The surface this nanobody covers on its target, an OmpR/PhoB-type domain-containing protein from Alphaproteobacteria, takes in the N-terminal strand, one side of a helix and the loops nearby. It offers exposed backbone for hydrogen bonds and several nonpolar side chains to pack against.

The target sequence is: MILDPDRHLCKWKEQVVKLTVTEFLMIKALILRPGHVKSRDQLMDAAYGESVFLDDRTIDSHIKRLRRKFRVIDPDFDQIETLYGIGYRYGND

The starting nanobody is: QVQLVESGGGLVQAGGSLRLSCAASGFTGPITLMAWYRQAPGKEREWVAAILIAFGETKYADSVKGRFTISRDNAKNTVYLQMNSLKPEDTAVYYCYVLSDGNYWGQGTQVTVSA

Folding the sequences together gives this model.
Amino acid sequence: MILDPDRHLCKWKEQVVKLTVTEFLMIKALILRPGHVKSRDQLMDAAYGESVFLDDRTIDSHIKRLRRKFRVIDPDFDQIETLYGIGYRYGND
Amino acid sequence: QVQLVESGGGLVQAGGSLRLSCAASGFTGPITLMAWYRQAPGKEREWVAAILIAFGETKYADSVKGRFTISRDNAKNTVYLQMNSLKPEDTAVYYCYVLSDGNYWGQGTQVTVSA
Repeated sequence: MILDPDRHLCKWKEQVVKLTVTEFLMIKALILRPGHVKSRDQLMDAAYGESVFLDDRTIDSHIKRLRRKFRVIDPDFDQIETLYGIGYRYGND
Repeated sequence: QVQLVESGGGLVQAGGSLRLSCAASGFTGPITLMAWYRQAPGKEREWVAAILIAFGETKYADSVKGRFTISRDNAKNTVYLQMNSLKPEDTAVYYCYVLSDGNYWGQGTQVTVSA
């Protein structure tokens, strides 16, 4: 995965994935420690900042949309893993 | 052909220092992140430190904060891990990791810290 903040650019398999600002920040938080679990609260803080409180289901909706966007390019995209009751992680292979 | 070559491992006494290097070659596009992982015998591989290239950010595992420093030479696509105040618990095979168009792993370099 290519992620460039100066261009607000995400690429998967050499194709552009159009991300919102929120989605871009969530991907950044996930890739920062590949293989480490981020809780919904940690992802919320990364995407919205510490002073914003939202329903945890908002994070799940963003993950669903992220997966869908990547799967348009690559139907086998599996790099975002759900750990039920804990959170999400990037790159578990 | 993408290649990651680690070097700088070895045997050192507790309290000593080592500097690991990872030379990345064969990448045709930008590198998003470079990181170090380690795996001790009988344990799961654990994340140690990372540098998020385009963001200019570094992060460390709590167990190494203040002792280890990750840095890079962008001109050479080389990442370094300066390991100071080494402890026997730091004994592991250290792996270089690169996130770019895919996930890339080095072969590992052994670090052994004697009591």

Residues are numbered sequentially along each chain, not by an antibody scheme. Every structure and every change in binding here is computed, and none is measured in the lab.

At the outset, the binder's CDR1 lies along the target's M1 to L3, CDR2 covers the helix around target K28 and L32, and CDR3 reaches target M1, I31, P34 and Y90. Each design is built on the running best and compared with it.

The S100F variant is judged against the starting nanobody, and its predicted binding is far better. This CDR3 position keeps its backbone hydrogen bond to target M1, while the new ring packs against target I2, plausibly burying nonpolar surface that serine cannot cover. Binder Y97 and N103 also gain contacts at target G91 and N92. S100F is carried forward.

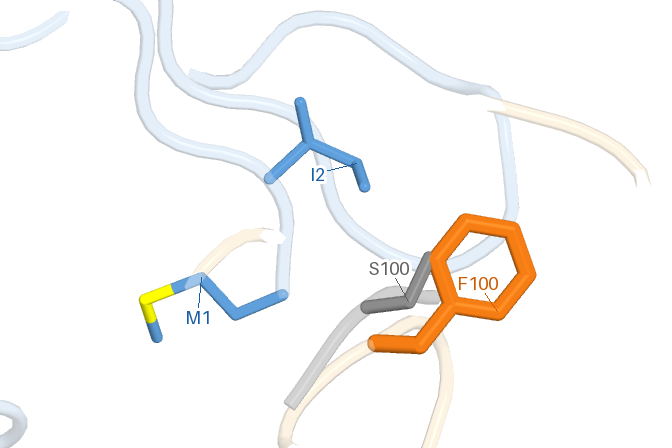
S100F beside target M1 and I2, with the old side chain gray, the new one orange and the target's residues blue. Here and below, any dashes link polar atoms that lie close in one sampled model; only those that persist from model to model count as bonds in the text.

With L52V and E57Q, both in CDR2, the binder is predicted to hold the target far less firmly. Binder L52 ordinarily rests on target K28, I31 and L32, and binder E57 forms a salt bridge with that same lysine. The variant has no reliable pose. Shorter reach and lost charge could each matter, but their effects cannot be separated.

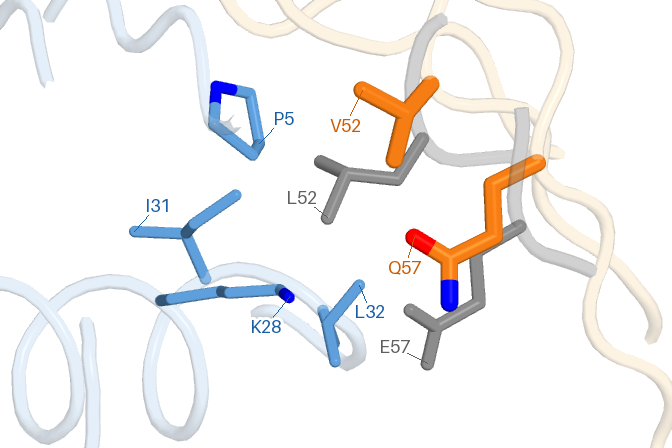
L52V and E57Q with target P5, K28, I31 and L32.

Were the binder to take on L33K, the expected result would be a large loss of binding. The CDR1 leucine lies against target L32, whereas the lysine variant cannot be placed with confidence. Burying a charge against a nonpolar side chain is a likely cost.

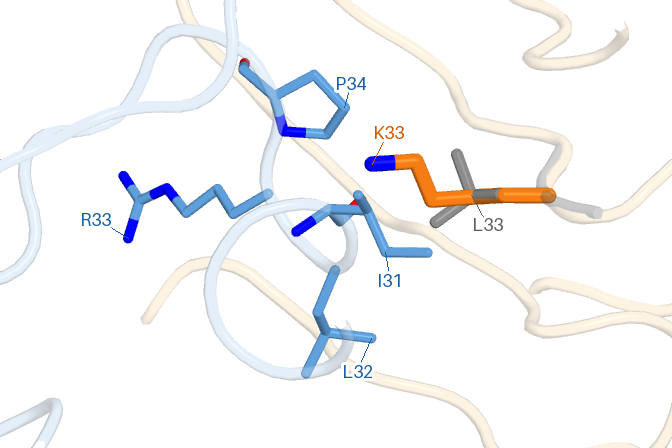
L33K laid onto the earlier design's pose, with target I31, L32, R33 and P34.

G29F in the binder produces tighter predicted binding. Neither residue makes steady contact with the target from this CDR1 position, so direct packing does not explain the gain. Elsewhere, binder T32 gains packing on target L3, and binder N103 loses a hydrogen bond to target D93. Replacing a flexible glycine may reshape the loop. G29F joins S100F in the running best.

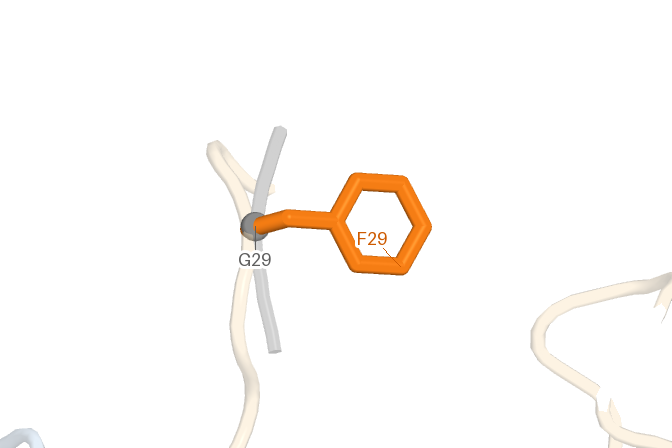
G29F, with no target residue close enough to be drawn.

L99I on the binder sends predicted binding down. In CDR3, leucine touches target M1, I31 and Y90, while isoleucine keeps the latter two and trades M1 for P34. The side chains are equal in size, which suggests that the position of the branch matters here.

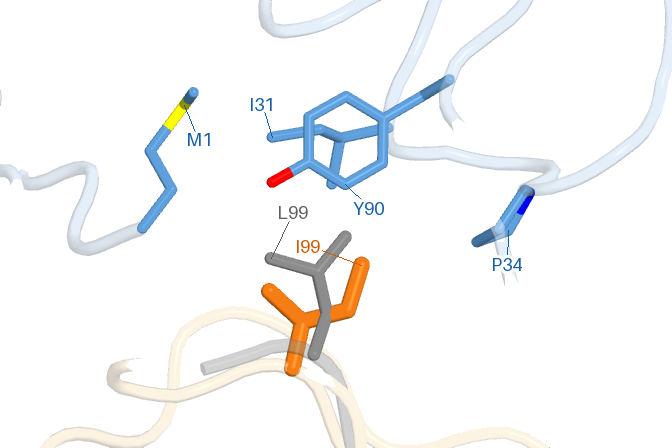
L99I among target M1, I31, P34 and Y90.

Next come P30Y in CDR1 and F55W in CDR2, and modelled binding worsens. The tyrosine packs on target I2, which proline only grazes, and the tryptophan meets the same target residues as phenylalanine: L3, P5, F24 and K28. Binder A54 and F100 also pick up packing, on target P5 and I2 respectively. These contacts do not account for the loss, and neither replacement can be singled out.

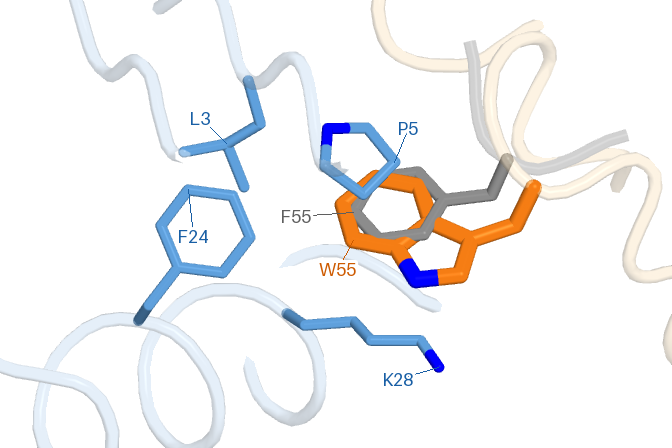
F55W with target L3, P5, F24 and K28.

The F55M variant is also weighed against the running best, and its predicted binding is worse. Methionine keeps target P5 and reaches D6, but gives up L3, F24 and K28. Renewed packing of binder F100 on target I2 does not compensate. A flexible chain seems to fill this site less well than a flat phenyl ring.

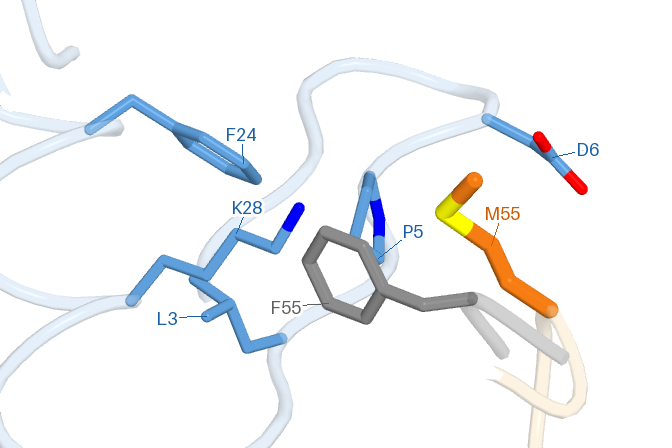
F55M with target L3, P5, D6, F24 and K28.

With T32I, the binder's modelled hold on the target is far weaker. In CDR1, threonine hydrogen-bonds to the backbone of target M1 and L3 and packs on L3. Isoleucine makes neither bond and packs on M1 and I2 instead, while binder N103 loses its hydrogen bond to target Q79. The larger side chain may fit poorly so close to the strand.

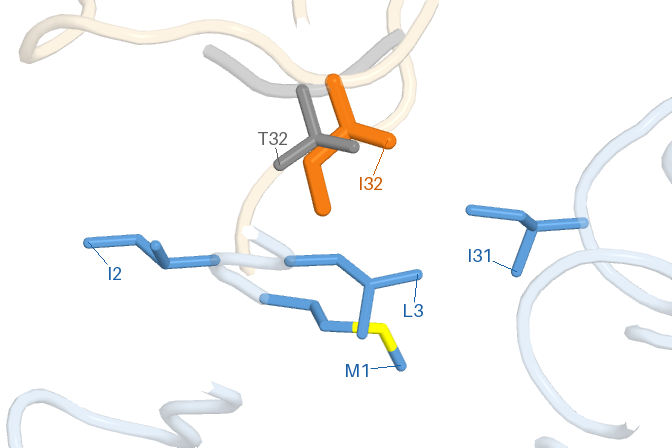
T32I beside target M1, I2, L3 and I31.

Were the binder to adopt P30V and Y97V, predicted binding would fall sharply. The CDR1 proline hardly meets target I2, but the CDR3 tyrosine spans target P34 and N92. No dependable pose emerges for the variant. Losing the broad ring is a plausible cause, though this pair does not isolate it.

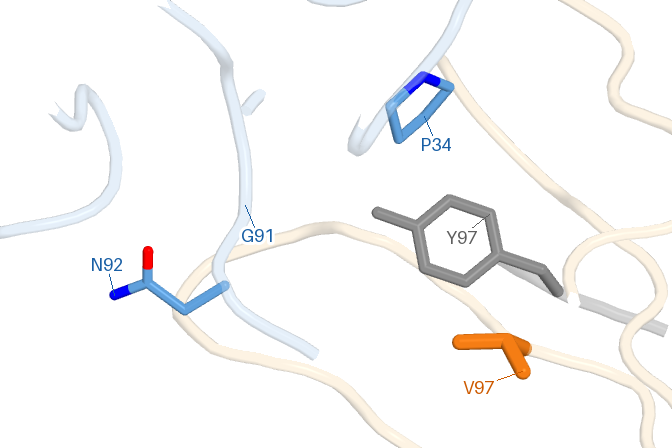
Y97V with target P34, G91 and N92.

P30F together with D101V produces much looser predicted binding. Both original residues sit at the margin, with binder P30 brushing target I2 and binder D101, in CDR3, brushing target M1, W12 and K13. The variant's pose is uncertain, and such light contacts explain little. Loop shape or the aspartate's charge near K13 might be involved.

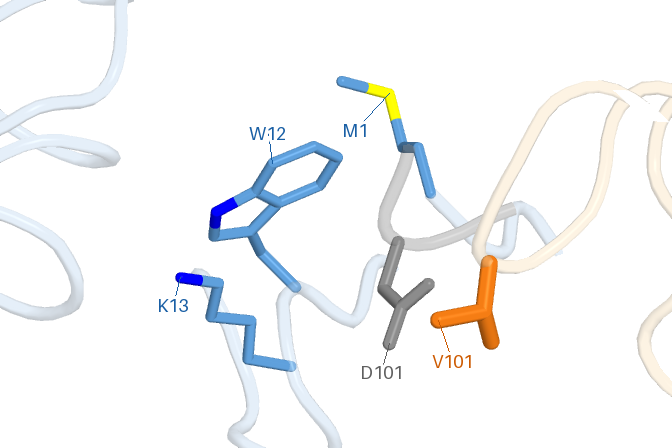
D101V near target M1, W12 and K13.

L52P on the binder takes predicted binding far down. Of leucine's partners on the target, K28, I31 and L32, proline retains only L32. Binder E57 loses its salt bridge, binder F55 exchanges target F24 for I31, and binder T32 leaves target L3, although binder A54 gains target D4. Proline's short reach and constrained backbone probably disturb CDR2 as a whole.

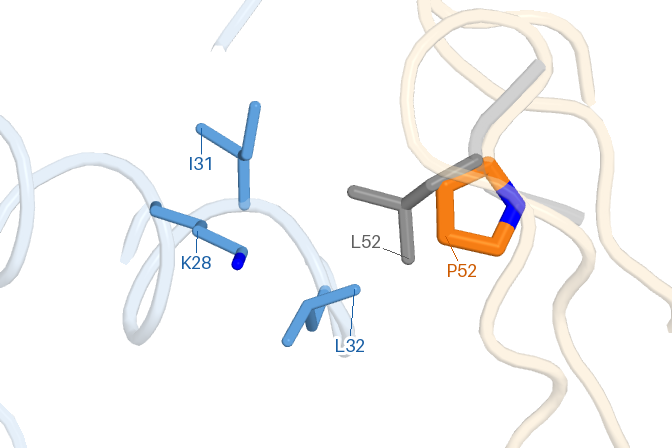
L52P against target K28, I31 and L32.

For A54H, in CDR2, predicted binding holds about level. Alanine skims target L3, D4 and P5, while histidine packs on D4. There appears to be room for a larger residue, but no clear benefit, so the running best keeps alanine.

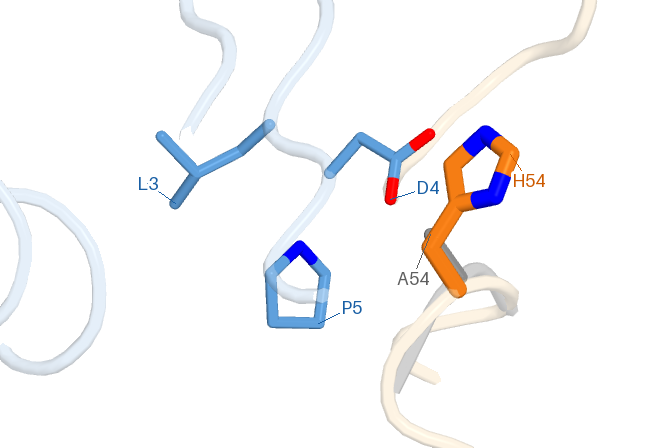
A54H beside target L3, D4 and P5.

The variant combining T32V and A54S is judged better in predicted binding. Valine gives up threonine's hydrogen bonds and packs on target M1, L3 and I31. Serine goes beyond alanine's light touch to hydrogen-bond with the backbone of target L3, and binder N103 regains its bond to target D93. Neither replacement can take the credit alone. Still, the threonine's bonds are dispensable in this pairing, which suggests that isoleucine's extra bulk contributed to its poor result. Both replacements enter the running best.

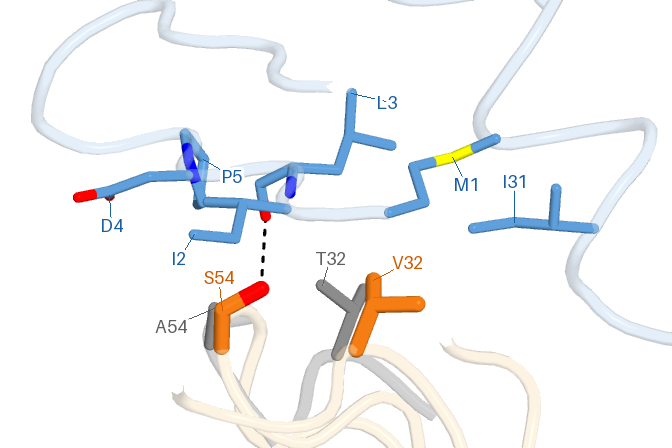
T32V and A54S with target M1, I2, L3, D4, P5 and I31.

With G56N, the binder is predicted to hold the target about as firmly. Neither residue has a lasting target contact from this CDR2 position, and asparagine can adopt some of the backbone angles that glycine favors, which may explain the tolerance. The glycine stays.

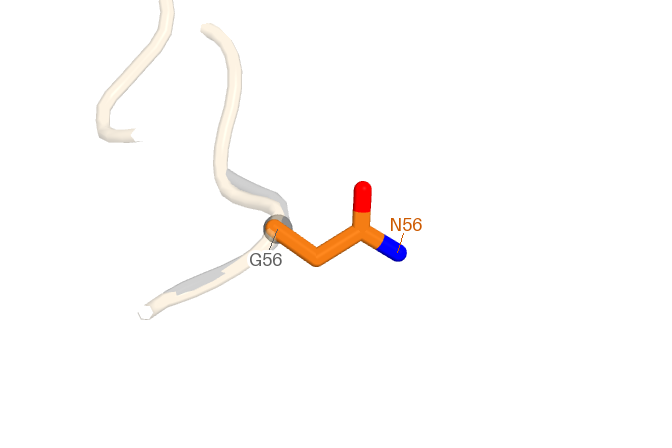
G56N, with no target residue near enough to show.

Were the binder to take on F55Y and Y97I, the computed result would be a large loss of binding. Binder F55 normally fits among target L3, P5, F24 and K28, and binder Y97 covers target P34 and N92, but the variant yields no trustworthy pose. Adding a hydroxyl at a largely nonpolar site or removing the ring at 97 could be responsible.

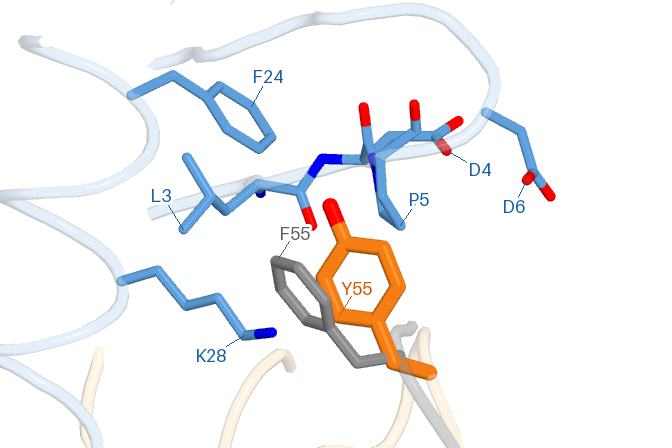
F55Y laid onto the earlier design's pose, with target L3, D4, P5, D6, F24 and K28.

Y97G, compared with the running best, produces far looser predicted binding. Glycine has no side chain to lay across target P34 and N92, and the model finds no convincing placement. This replacement stands alone, so it shows that the prediction depends on the tyrosine, consistent with the valine and isoleucine pairs.

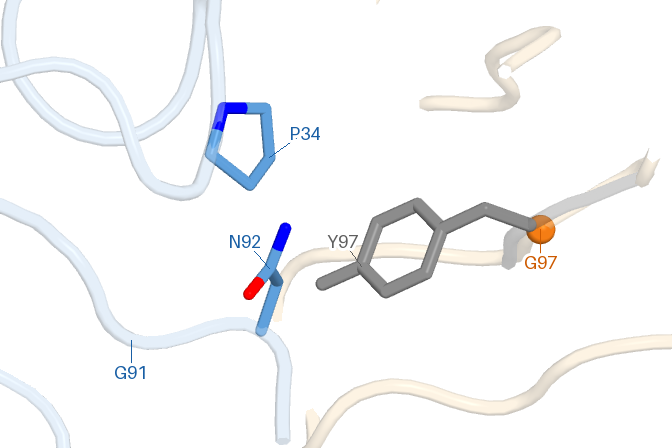
Y97G laid onto the earlier design's pose, with target P34, G91 and N92.

The best design overall carries G29F, T32V, A54S and S100F. It is predicted to bind far better than the starting nanobody, with a confidently modelled interface. In this model, binder F29 packs on target E14, while binder F100 keeps its backbone bond to M1 without steady packing on I2.

Its sequence is: QVQLVESGGGLVQAGGSLRLSCAASGFTFPIVLMAWYRQAPGKEREWVAAILISFGETKYADSVKGRFTISRDNAKNTVYLQMNSLKPEDTAVYYCYVLFDGNYWGQGTQVTVSA

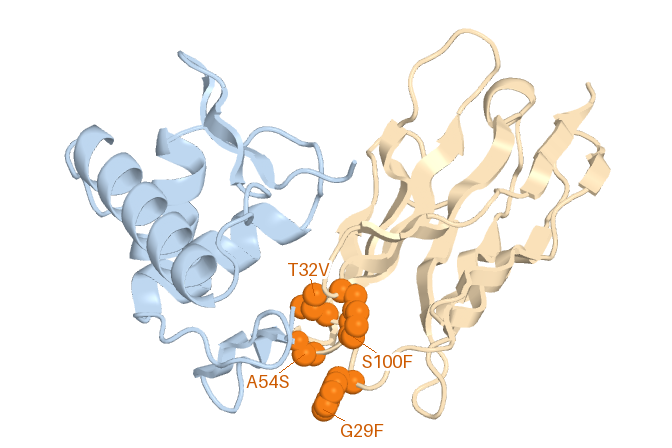
The final complex, with the target pale blue, the binder pale orange and the side chains that differ from the start as orange spheres.

For this target, the predictions favor a closely fitted nonpolar center. On the binder, that means leucines at 33, 52 and 99 around target I31 and L32, phenylalanine at 55 between the target's strand and helix, and tyrosine at 97 across target P34 and N92. Along the target's N-terminal strand, they favor phenylalanine at binder 100 and a compact valine at 32 paired with a hydrogen-bonding serine at 54. Phenylalanine also suits binder 29, for less clear reasons. The best model retains polar links around this center, including binder E57 to target K28 and binder N103 to target Q79, G91 and D93.

The predictions disfavor a charged lysine at binder 33, isoleucine at 32 or 99, proline at 52, methionine at 55 and loss of the ring at 97. Replacements at 30, 57 and 101 appear only in losing pairs, so their individual costs remain unknown.